# Fitting a nanobody to the flagellar protein FlbT

This site on bacterial FlbT mixes oily side chains with charged and polar ones. A binder has to cover such a surface while compensating any polar group it strips of water. Here the binder is a nanobody, with binding loops CDR1, CDR2 and CDR3. All structures and binding effects are computed, not measured.

Target sequence: MSRSINLSLRGQERIFINGAVLRVDRKVTIELLNDATFLLEAHVLQVEQAKTPLRQLYFIAQAMLIDPSNAGQVRQAYDKVEQAILDQTPDRPVVAALAAARDLLNRGRPFEVLRMLRGVFEPEDAPSRPNSNSLTHQVA

Starting nanobody: EVQLVESGGGLVQPGRSLTLSCAASGFPPILLTTGWYRQAPGKQRELVAAIRGSSTDYADSVKGRFTISRDNAKNSIYLQMNSLRPEDTALYYCAAKYLGFEKMYWGQGTQVTVSS

Folding the sequences together gives this model.
């Protein structure tokens, strides 16, 4: 066995696996016996949380995992938001993360795109700051 | 934040056509299951048509007369209503939902009245 992964889910928690949406009725542990693409509900960004362009890009990428049959059309939306971010001349760590994420998408690895993008989210919790709310100001 | 704004309602004679539009803001409609619902006075809101990706679905009462479409460049959803009948009179709502999520987003509605 090259690898196994244990996933712990709470009651009523959802997991997205290869286009299936599953909900468990109680706390369970699932062992994945081979590599699979999945998205845990705890890692799902809600639309209300997608307030910055990088978080919007994350939300679009996760839609490819939730609905793989529509991923090609969703990729076009991803590319538009990515270009809008790049047009605002972001800091080098963000540019590097976007380049790495694009390579991962081209290799069919959208789950790793989510990790890459999360790594360059601004961690700030402030509801609004005048100059620091610029999405082009975010640093990885 | 998804916001939906309908337009194109009005008074029209039976047998005529009307096109409803729904402008979406926030995310492109391709990320959503979007559709049209209607509510006639004294009746419950009912699904008229829905679109997600290239798939469409219609209520039996409008099949063959109504066509839903999407323009991703304009972030807009349309309902072409042909051969209108008095029973099509209702307040028409644009609605949207992300796959795997239960929350529905609604517009304010646009009135369609079919009367001579």
């Amino acid at each position: 066995m090259s690898r196994s992964i244990n996933l712990s889910l709470r009651g009523q928690e959802r997991i997205f696996i290869n286009g299936a949406v599953l909900r468990v009725d109680r706390k369970v542990t699932i062992e994945l016996l081979n590599d699979a693409t999945f998205l845990l509900e705890a890692h799902v960004l809600q639309v209300e949380q997608a307030k910055t362009p990088l978080r919007q890009l994350y939300f679009i990428a996760q839609a490819m995992l939730i609905d793989p049959s529509n991923a090609g059309q969703v990729r076009q939306a991803y590319d538009k938001v990515e270009q809008a971010i790049l047009d605002q001349t972001p800091d080098r760590p963000v540019v590097a993360a976007l380049a790495a994420a694009r390579d991962l998408l081209n290799r069919g690895r959208p789950f790793e795109v989510l990790r890459m993008l999360r790594g360059v989210f601004e961690p700030e919790d402030a509801p609004s700051r005048p100059n620091s709310n610029s999405l082009t100001h975010q640093v990885a | 934040e998804v916001q939906l704004v309908e337009s194109g309602g009005g008074l029209v004679q039976p047998g005529r056509s009307l096109t409803l539009s729904c402008a979406a803001s926030g995310f492109p409609p391709i990320l959503l299951t979007t559709g049209w619902y209607r509510q006639a006075p004294g009746k419950q809101r009912e699904l008229v048509a829905a679109i997600r990706g290239s798939s469409t679905d219609y209520a039996d009462s409008v099949k063959g007369r109504f066509t839903i479409s999407r323009d991703n460049a304009k972030n807009s959803i349309y309902l072409q209503m042909n051969s209108l009948r008095p029973e099509d009179t209702a307040l028409y709502y644009c609605a949207a939902k992300y796959l795997g999520f239960e929350k529905m987003y609604w517009g304010q509605g646009t009135q369609v009245t079919v009367s001579s």

Numbering is sequential along each chain, not by an antibody scheme. Each trial mutates the template, the best design so far, and mutations are kept only where stated.

## p.Gly100Phe and p.Phe101Leu

Were the binder to carry p.Gly100Phe and p.Phe101Leu, how would it fare? Likely on par with the template. Position 100 trades a backbone hydrogen bond to target Arg14 for packing against target Phe59, Ala63 and Ile66. The binder shifts, and position 101 leaves target Val44 and Gln46 for Phe59. Gains and losses may cancel.

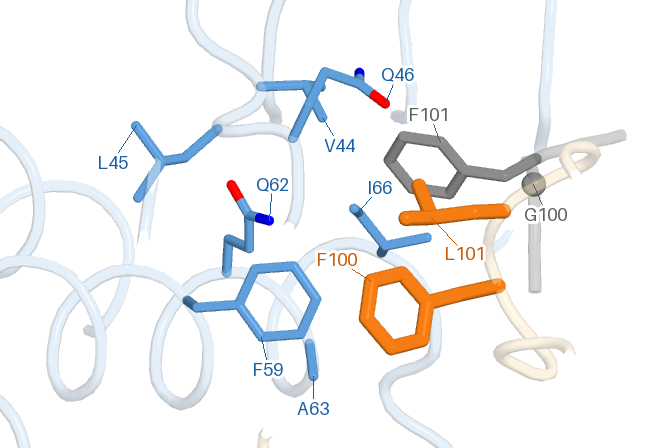
p.Gly100Phe and p.Phe101Leu, old side chains gray and new orange, with target residues including Val44, Phe59 and Ile66 in blue. Each close-up shows one of several predicted models, with close polar atoms joined by dashes; a bond that most other predictions lack is treated as absent in the text.

## p.Phe27Ile and p.Arg52Tyr

What happens to binding with p.Phe27Ile and p.Arg52Tyr? It is predicted to stay put. In a shifted pose, position 27 releases target Val47, Ala50, Gln56 and Phe59, while Tyr52 replaces the salt bridge to target Asp67 with a hydrogen bond and packing. Neither original side chain seems indispensable.

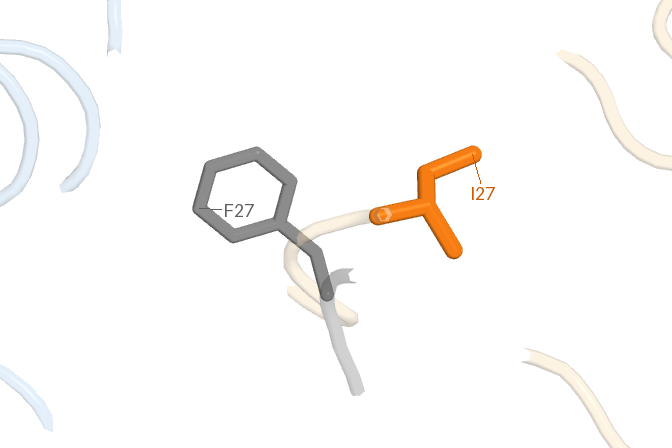
p.Phe27Ile, with the old binder laid onto the new pose.

## p.Gly53Gln and p.Tyr98Val

Does the nanobody bind better with p.Gly53Gln and p.Tyr98Val? No, it is predicted to be far worse, with no reliable pose. Tyr98 loses the ring that covers target Val47 and Phe59, and Gln53 adds bulk near target Asn70 and Gln73. Either could be responsible.

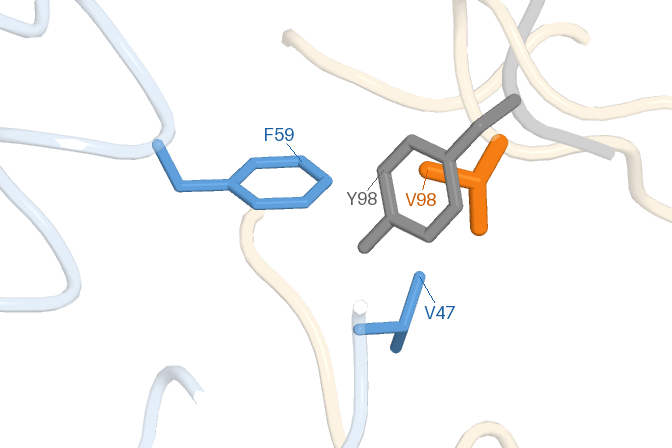
p.Tyr98Val with target Val47 and Phe59.

## p.Tyr98Lys and p.Leu99Asn

Is p.Tyr98Lys with p.Leu99Asn a predicted improvement? No, a large step backward, and the binder cannot be placed confidently. In the template, Tyr98 meets target Val47 and Phe59, and Leu99 meets target Ile66 and Asp67. Polar replacements probably suit this mostly oily surface poorly.

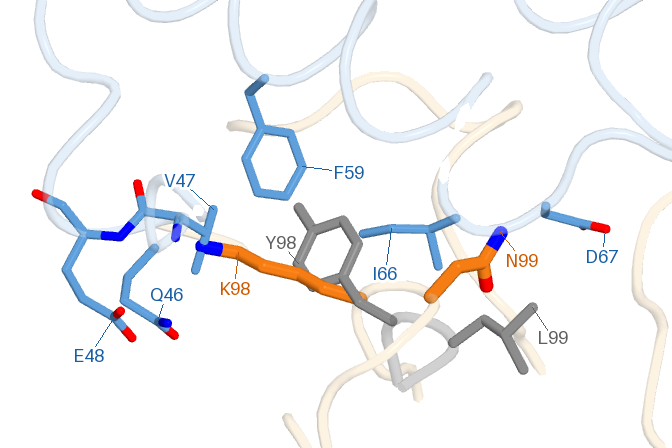
p.Tyr98Lys and p.Leu99Asn laid onto the earlier pose, with target Val47, Phe59, Ile66 and Asp67.

## p.Ile30Val

How would a binder carrying p.Ile30Val fare? Likely level with the template. Val30 keeps the backbone hydrogen bond to target Asn70 and the packing on Gln73, and adds Val74. Elsewhere, binder Phe101 gains target Phe59, while binder Tyr105 loses its hydrogen bond to target Glu48.

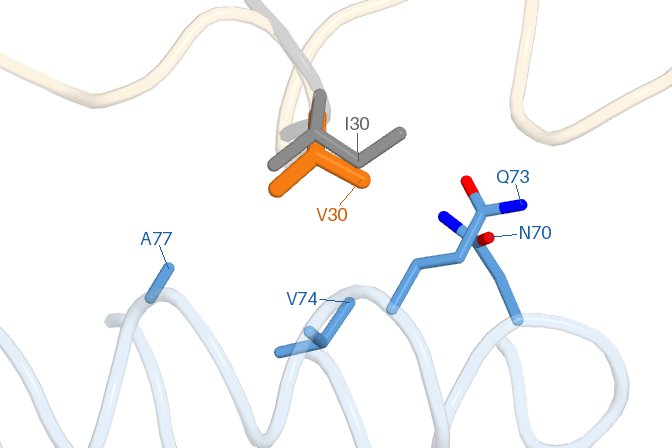
p.Ile30Val with target Asn70, Gln73 and Val74.

## p.Phe27Val and p.Tyr98Arg

What do p.Phe27Val and p.Tyr98Arg do to binding? Predicted binding falls steeply, and no dependable pose emerges. Both mutations remove rings from target Val47 and Phe59. Position 27 has already tolerated isoleucine, so suspicion falls mainly on position 98.

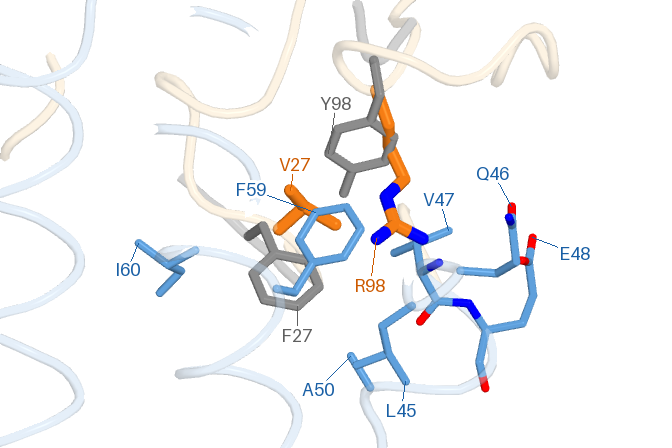
p.Phe27Val and p.Tyr98Arg laid onto the earlier pose, with target Val47, Ala50 and Phe59.

## p.Phe27Tyr and p.Gly100Tyr

Is binding better with p.Phe27Tyr and p.Gly100Tyr? No, it is computed to be about the same. The binder moves, leaving Tyr27 grazing target Ala50 and Lys51. Tyr100 gives up the backbone bond to target Arg14 but reaches Phe16, Val21 and Ile66, perhaps offsetting the lost CDR1 packing.

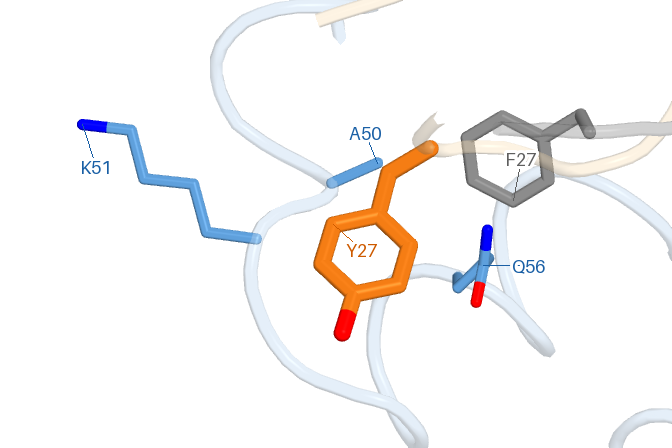
p.Phe27Tyr with target Ala50, Lys51 and Gln56, the old binder laid onto the new pose.

## p.Pro28Ile and p.Ile30Val

Are p.Pro28Ile and p.Ile30Val predicted to improve on the template? Yes, and both are kept. Where Pro28 only brushes target Ala77, Ile28 rests against target Ile60, while Val30 loosens its hold on target Asn70 and Gln73. Since p.Ile30Val alone changes little, the gain probably involves position 28.

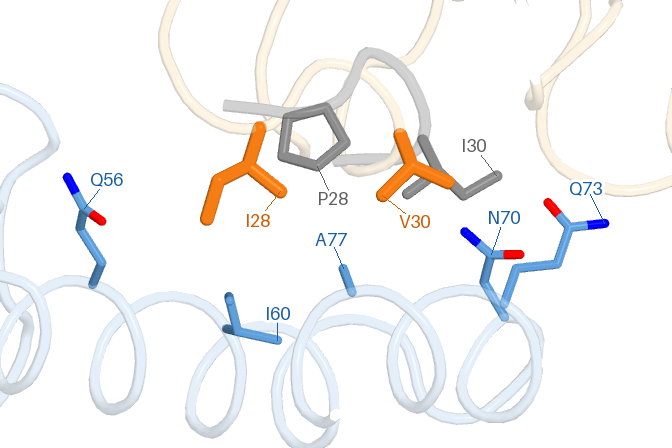
p.Pro28Ile and p.Ile30Val with target Ile60, Asn70, Gln73 and Ala77.

## p.Leu99Ala

Were the binder to carry p.Leu99Ala, how would it compare? Likely better, so this becomes the template. Ala99 still touches target Asp67 but loses Ile66. The contacts do not explain the gain, though a smaller side chain might let CDR3 settle more easily.

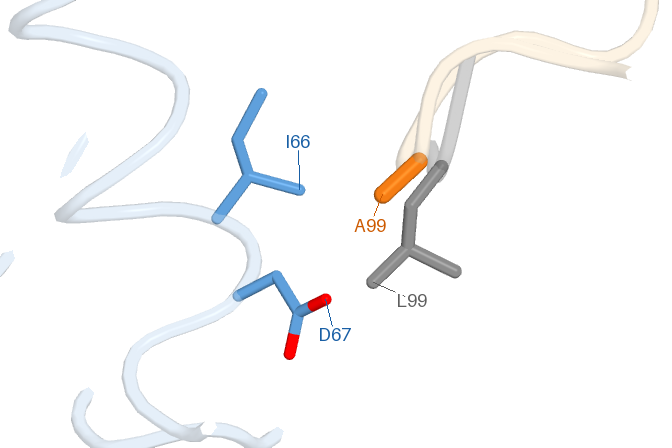
p.Leu99Ala with target Ile66 and Asp67.

## p.Ala99Asp and p.Phe101Lys

What happens on introducing p.Ala99Asp and p.Phe101Lys? Predicted binding drops sharply, leaving no trustworthy pose. Asp99 would face a like charge in target Asp67, and Lys101 replaces a ring lying against target Val44, Gln46 and Phe59. Both could hurt.

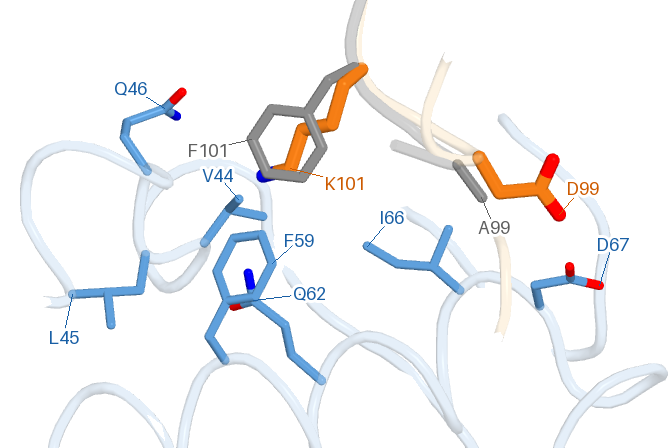
p.Ala99Asp and p.Phe101Lys laid onto the earlier pose, with target Val44, Phe59 and Asp67.

## p.Ile28Arg and p.Leu32Phe

Does the nanobody bind better with p.Ile28Arg and p.Leu32Phe? Yes, by prediction, and both enter the template. Leu32 has no lasting contact, whereas Phe32 covers target Val47 and Phe59. Arg28 merely skims target Ile60 and its neighbours. The ring is a plausible cause, but neither mutation is tested alone.

The binder also repositions. Its Phe27 leaves target Ala50, Gln56 and Phe59, its Val2 meets target Val47, and its Ser54 and Arg70 hydrogen-bond to target Gln73.

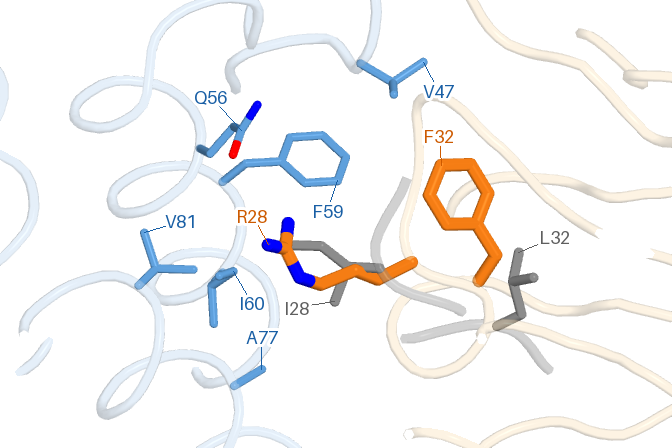
p.Ile28Arg and p.Leu32Phe with target Val47, Phe59 and Ile60.

## p.Leu31Val and p.Phe32Tyr

Is p.Leu31Val with p.Phe32Tyr a predicted improvement? No, a step backward. The shorter Val31 loses target Ile60, and Tyr32 keeps target Phe59 but loses Val47. New hydrogen bonds from binder Arg28 and Arg52 apparently fail to repay the thinner packing.

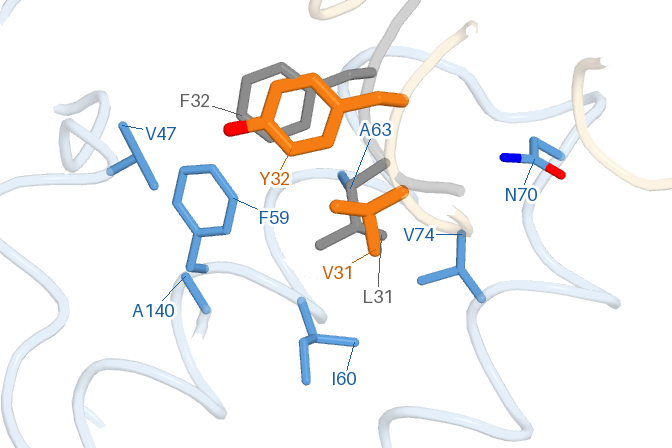
p.Leu31Val and p.Phe32Tyr with target Val47, Phe59, Ile60 and Val74.

## p.Val30Leu and p.Tyr98Gln

How would the binder fare with p.Val30Leu and p.Tyr98Gln? Likely worse than the template. Leu30 preserves valine's contacts and adds target Val74. Gln98 retains target Phe59 but lacks tyrosine's packing on Ile66 and hydrogen bond to Gln62, making it the likelier cause.

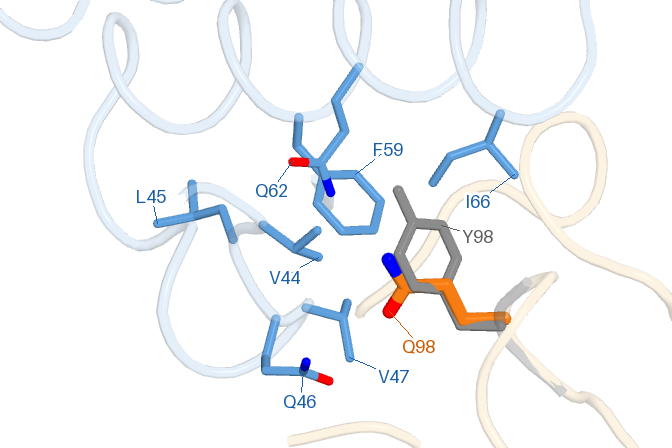
p.Tyr98Gln with target Phe59, Gln62 and Ile66.

## p.Leu31His and p.Arg52Trp

What becomes of binding with p.Leu31His and p.Arg52Trp? It is predicted to decrease greatly, with no credible pose. Polar histidine would sit among target Phe59, Ile60, Ala63 and Val74, and bulky tryptophan cannot form the salt bridge to target Asp67. Their effects cannot be separated here.

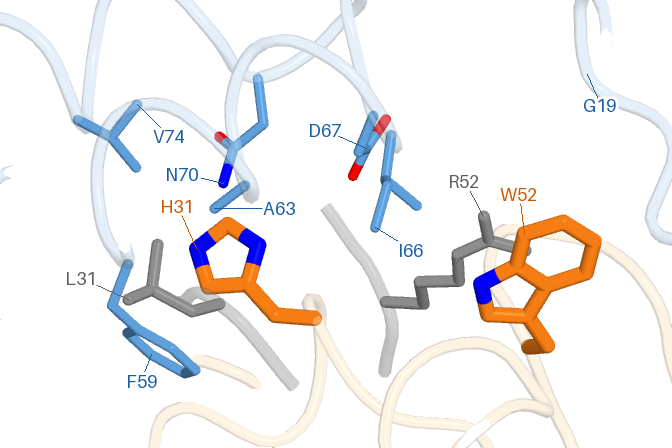
p.Leu31His and p.Arg52Trp with target Phe59, Ala63, Asp67 and Val74.

## p.Phe101Lys

Does p.Phe101Lys make binding better? No, the prediction is far worse. In the template, Phe101 nestles among target Arg14, Phe16, Glu41 and Val44. Lysine hardly reaches target Arg14 and Gln46, and binder Glu102 loses its salt bridge to target Arg23. This single mutation suggests that the pocket prefers a flat ring to a flexible cation, which Arg14 may also repel.

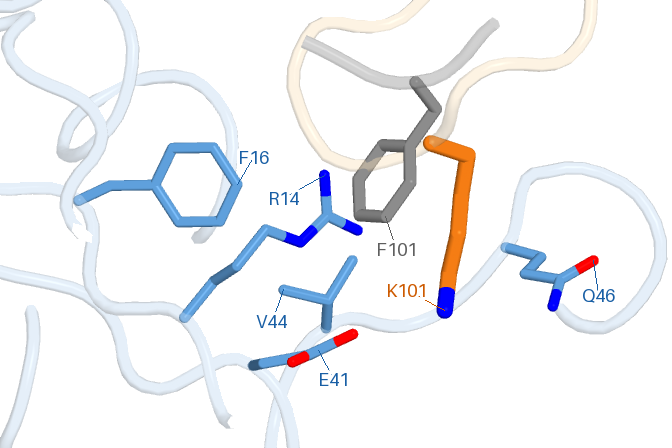
p.Phe101Lys with target Arg14, Phe16, Glu41 and Val44.

## p.Arg28Ile and p.Phe32Tyr

Are p.Arg28Ile and p.Phe32Tyr expected to improve the template? No, they are a large step backward. Ile28 regains target Ile60, but Tyr32 again misses target Val47, and binder Ala99 loses its contacts with target Phe16 and Ile66. Both Tyr32 variants decline, hinting that the hydroxyl fits poorly, though the contacts do not explain the steeper fall here.

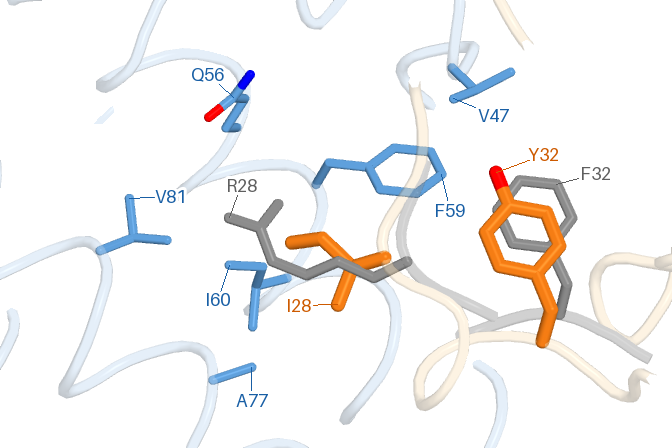
p.Arg28Ile and p.Phe32Tyr with target Val47, Phe59 and Ile60.

## p.Arg52Lys and p.Phe101Ala

Were the binder to carry p.Arg52Lys and p.Phe101Ala, how would it do? Likely worse. Lys52 touches target Asp67 without arginine's salt bridge, and Ala101 largely vacates the pocket beside target Phe16 and Val44. Either loss could contribute.

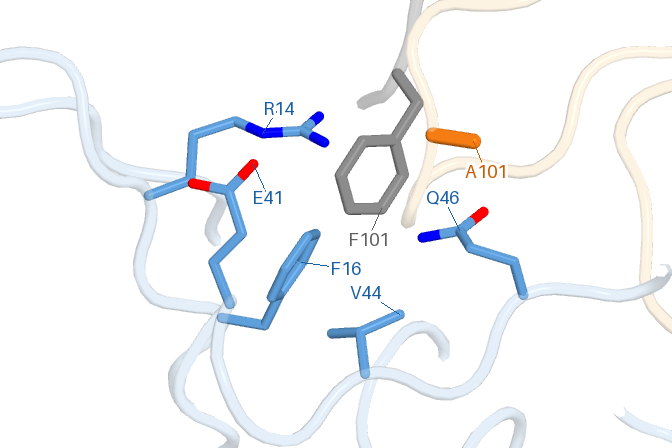
p.Phe101Ala with target Arg14, Phe16, Glu41 and Val44.

## p.Phe32Met and p.Tyr98Glu

What happens to binding with p.Phe32Met and p.Tyr98Glu? It is predicted to fall a long way. Met32 only grazes target Val47. Glu98 turns to target Gln46 and Val47, hydrogen-bonding to the latter's backbone. Neither now covers target Phe59, a probable reason for the decline.

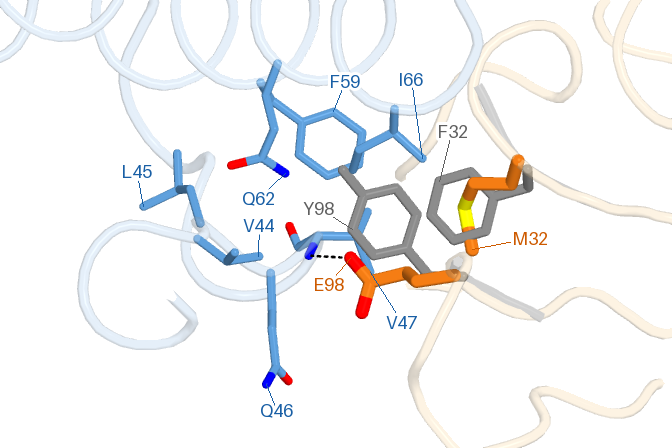
p.Phe32Met and p.Tyr98Glu with target Gln46, Val47 and Phe59.

## What the predictions favor

The best design carries p.Pro28Arg, p.Ile30Val, p.Leu32Phe and p.Leu99Ala. Its interface is modelled confidently, and it is predicted to bind far better than the start.

Final nanobody: EVQLVESGGGLVQPGRSLTLSCAASGFRPVLFTTGWYRQAPGKQRELVAAIRGSSTDYADSVKGRFTISRDNAKNSIYLQMNSLRPEDTALYYCAAKYAGFEKMYWGQGTQVTVSS

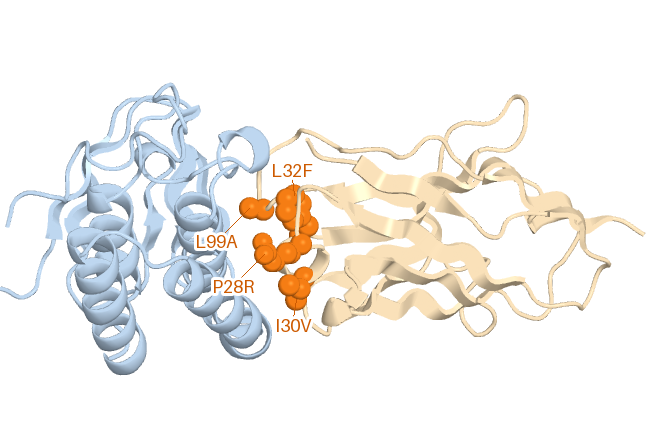
The final complex, target pale blue and binder pale orange, with side chains that differ from the start as orange spheres.

The predictions favor a hydrophobic cover over target Phe59 and its neighbours, supplied by binder Leu31, Phe32 and Tyr98, whose hydroxyl can serve polar neighbours such as target Gln62. They also favor phenylalanine at binder position 101, beside target Phe16, and small alanine at 99.

Polar contacts surround this core. Binder Arg52 and Glu102 pair with target Asp67 and Arg23, and the backbones of binder Val30 and Gly100 bond to target Asn70 and Arg14. Positions 27, 30 and 100 appear tolerant, at least in the starting design.

The clearest thing to avoid is lysine at 101. Paired mutations also argue against removing the ring at 98, placing polar groups at 31 or 99, and replacing Phe32 with tyrosine or methionine.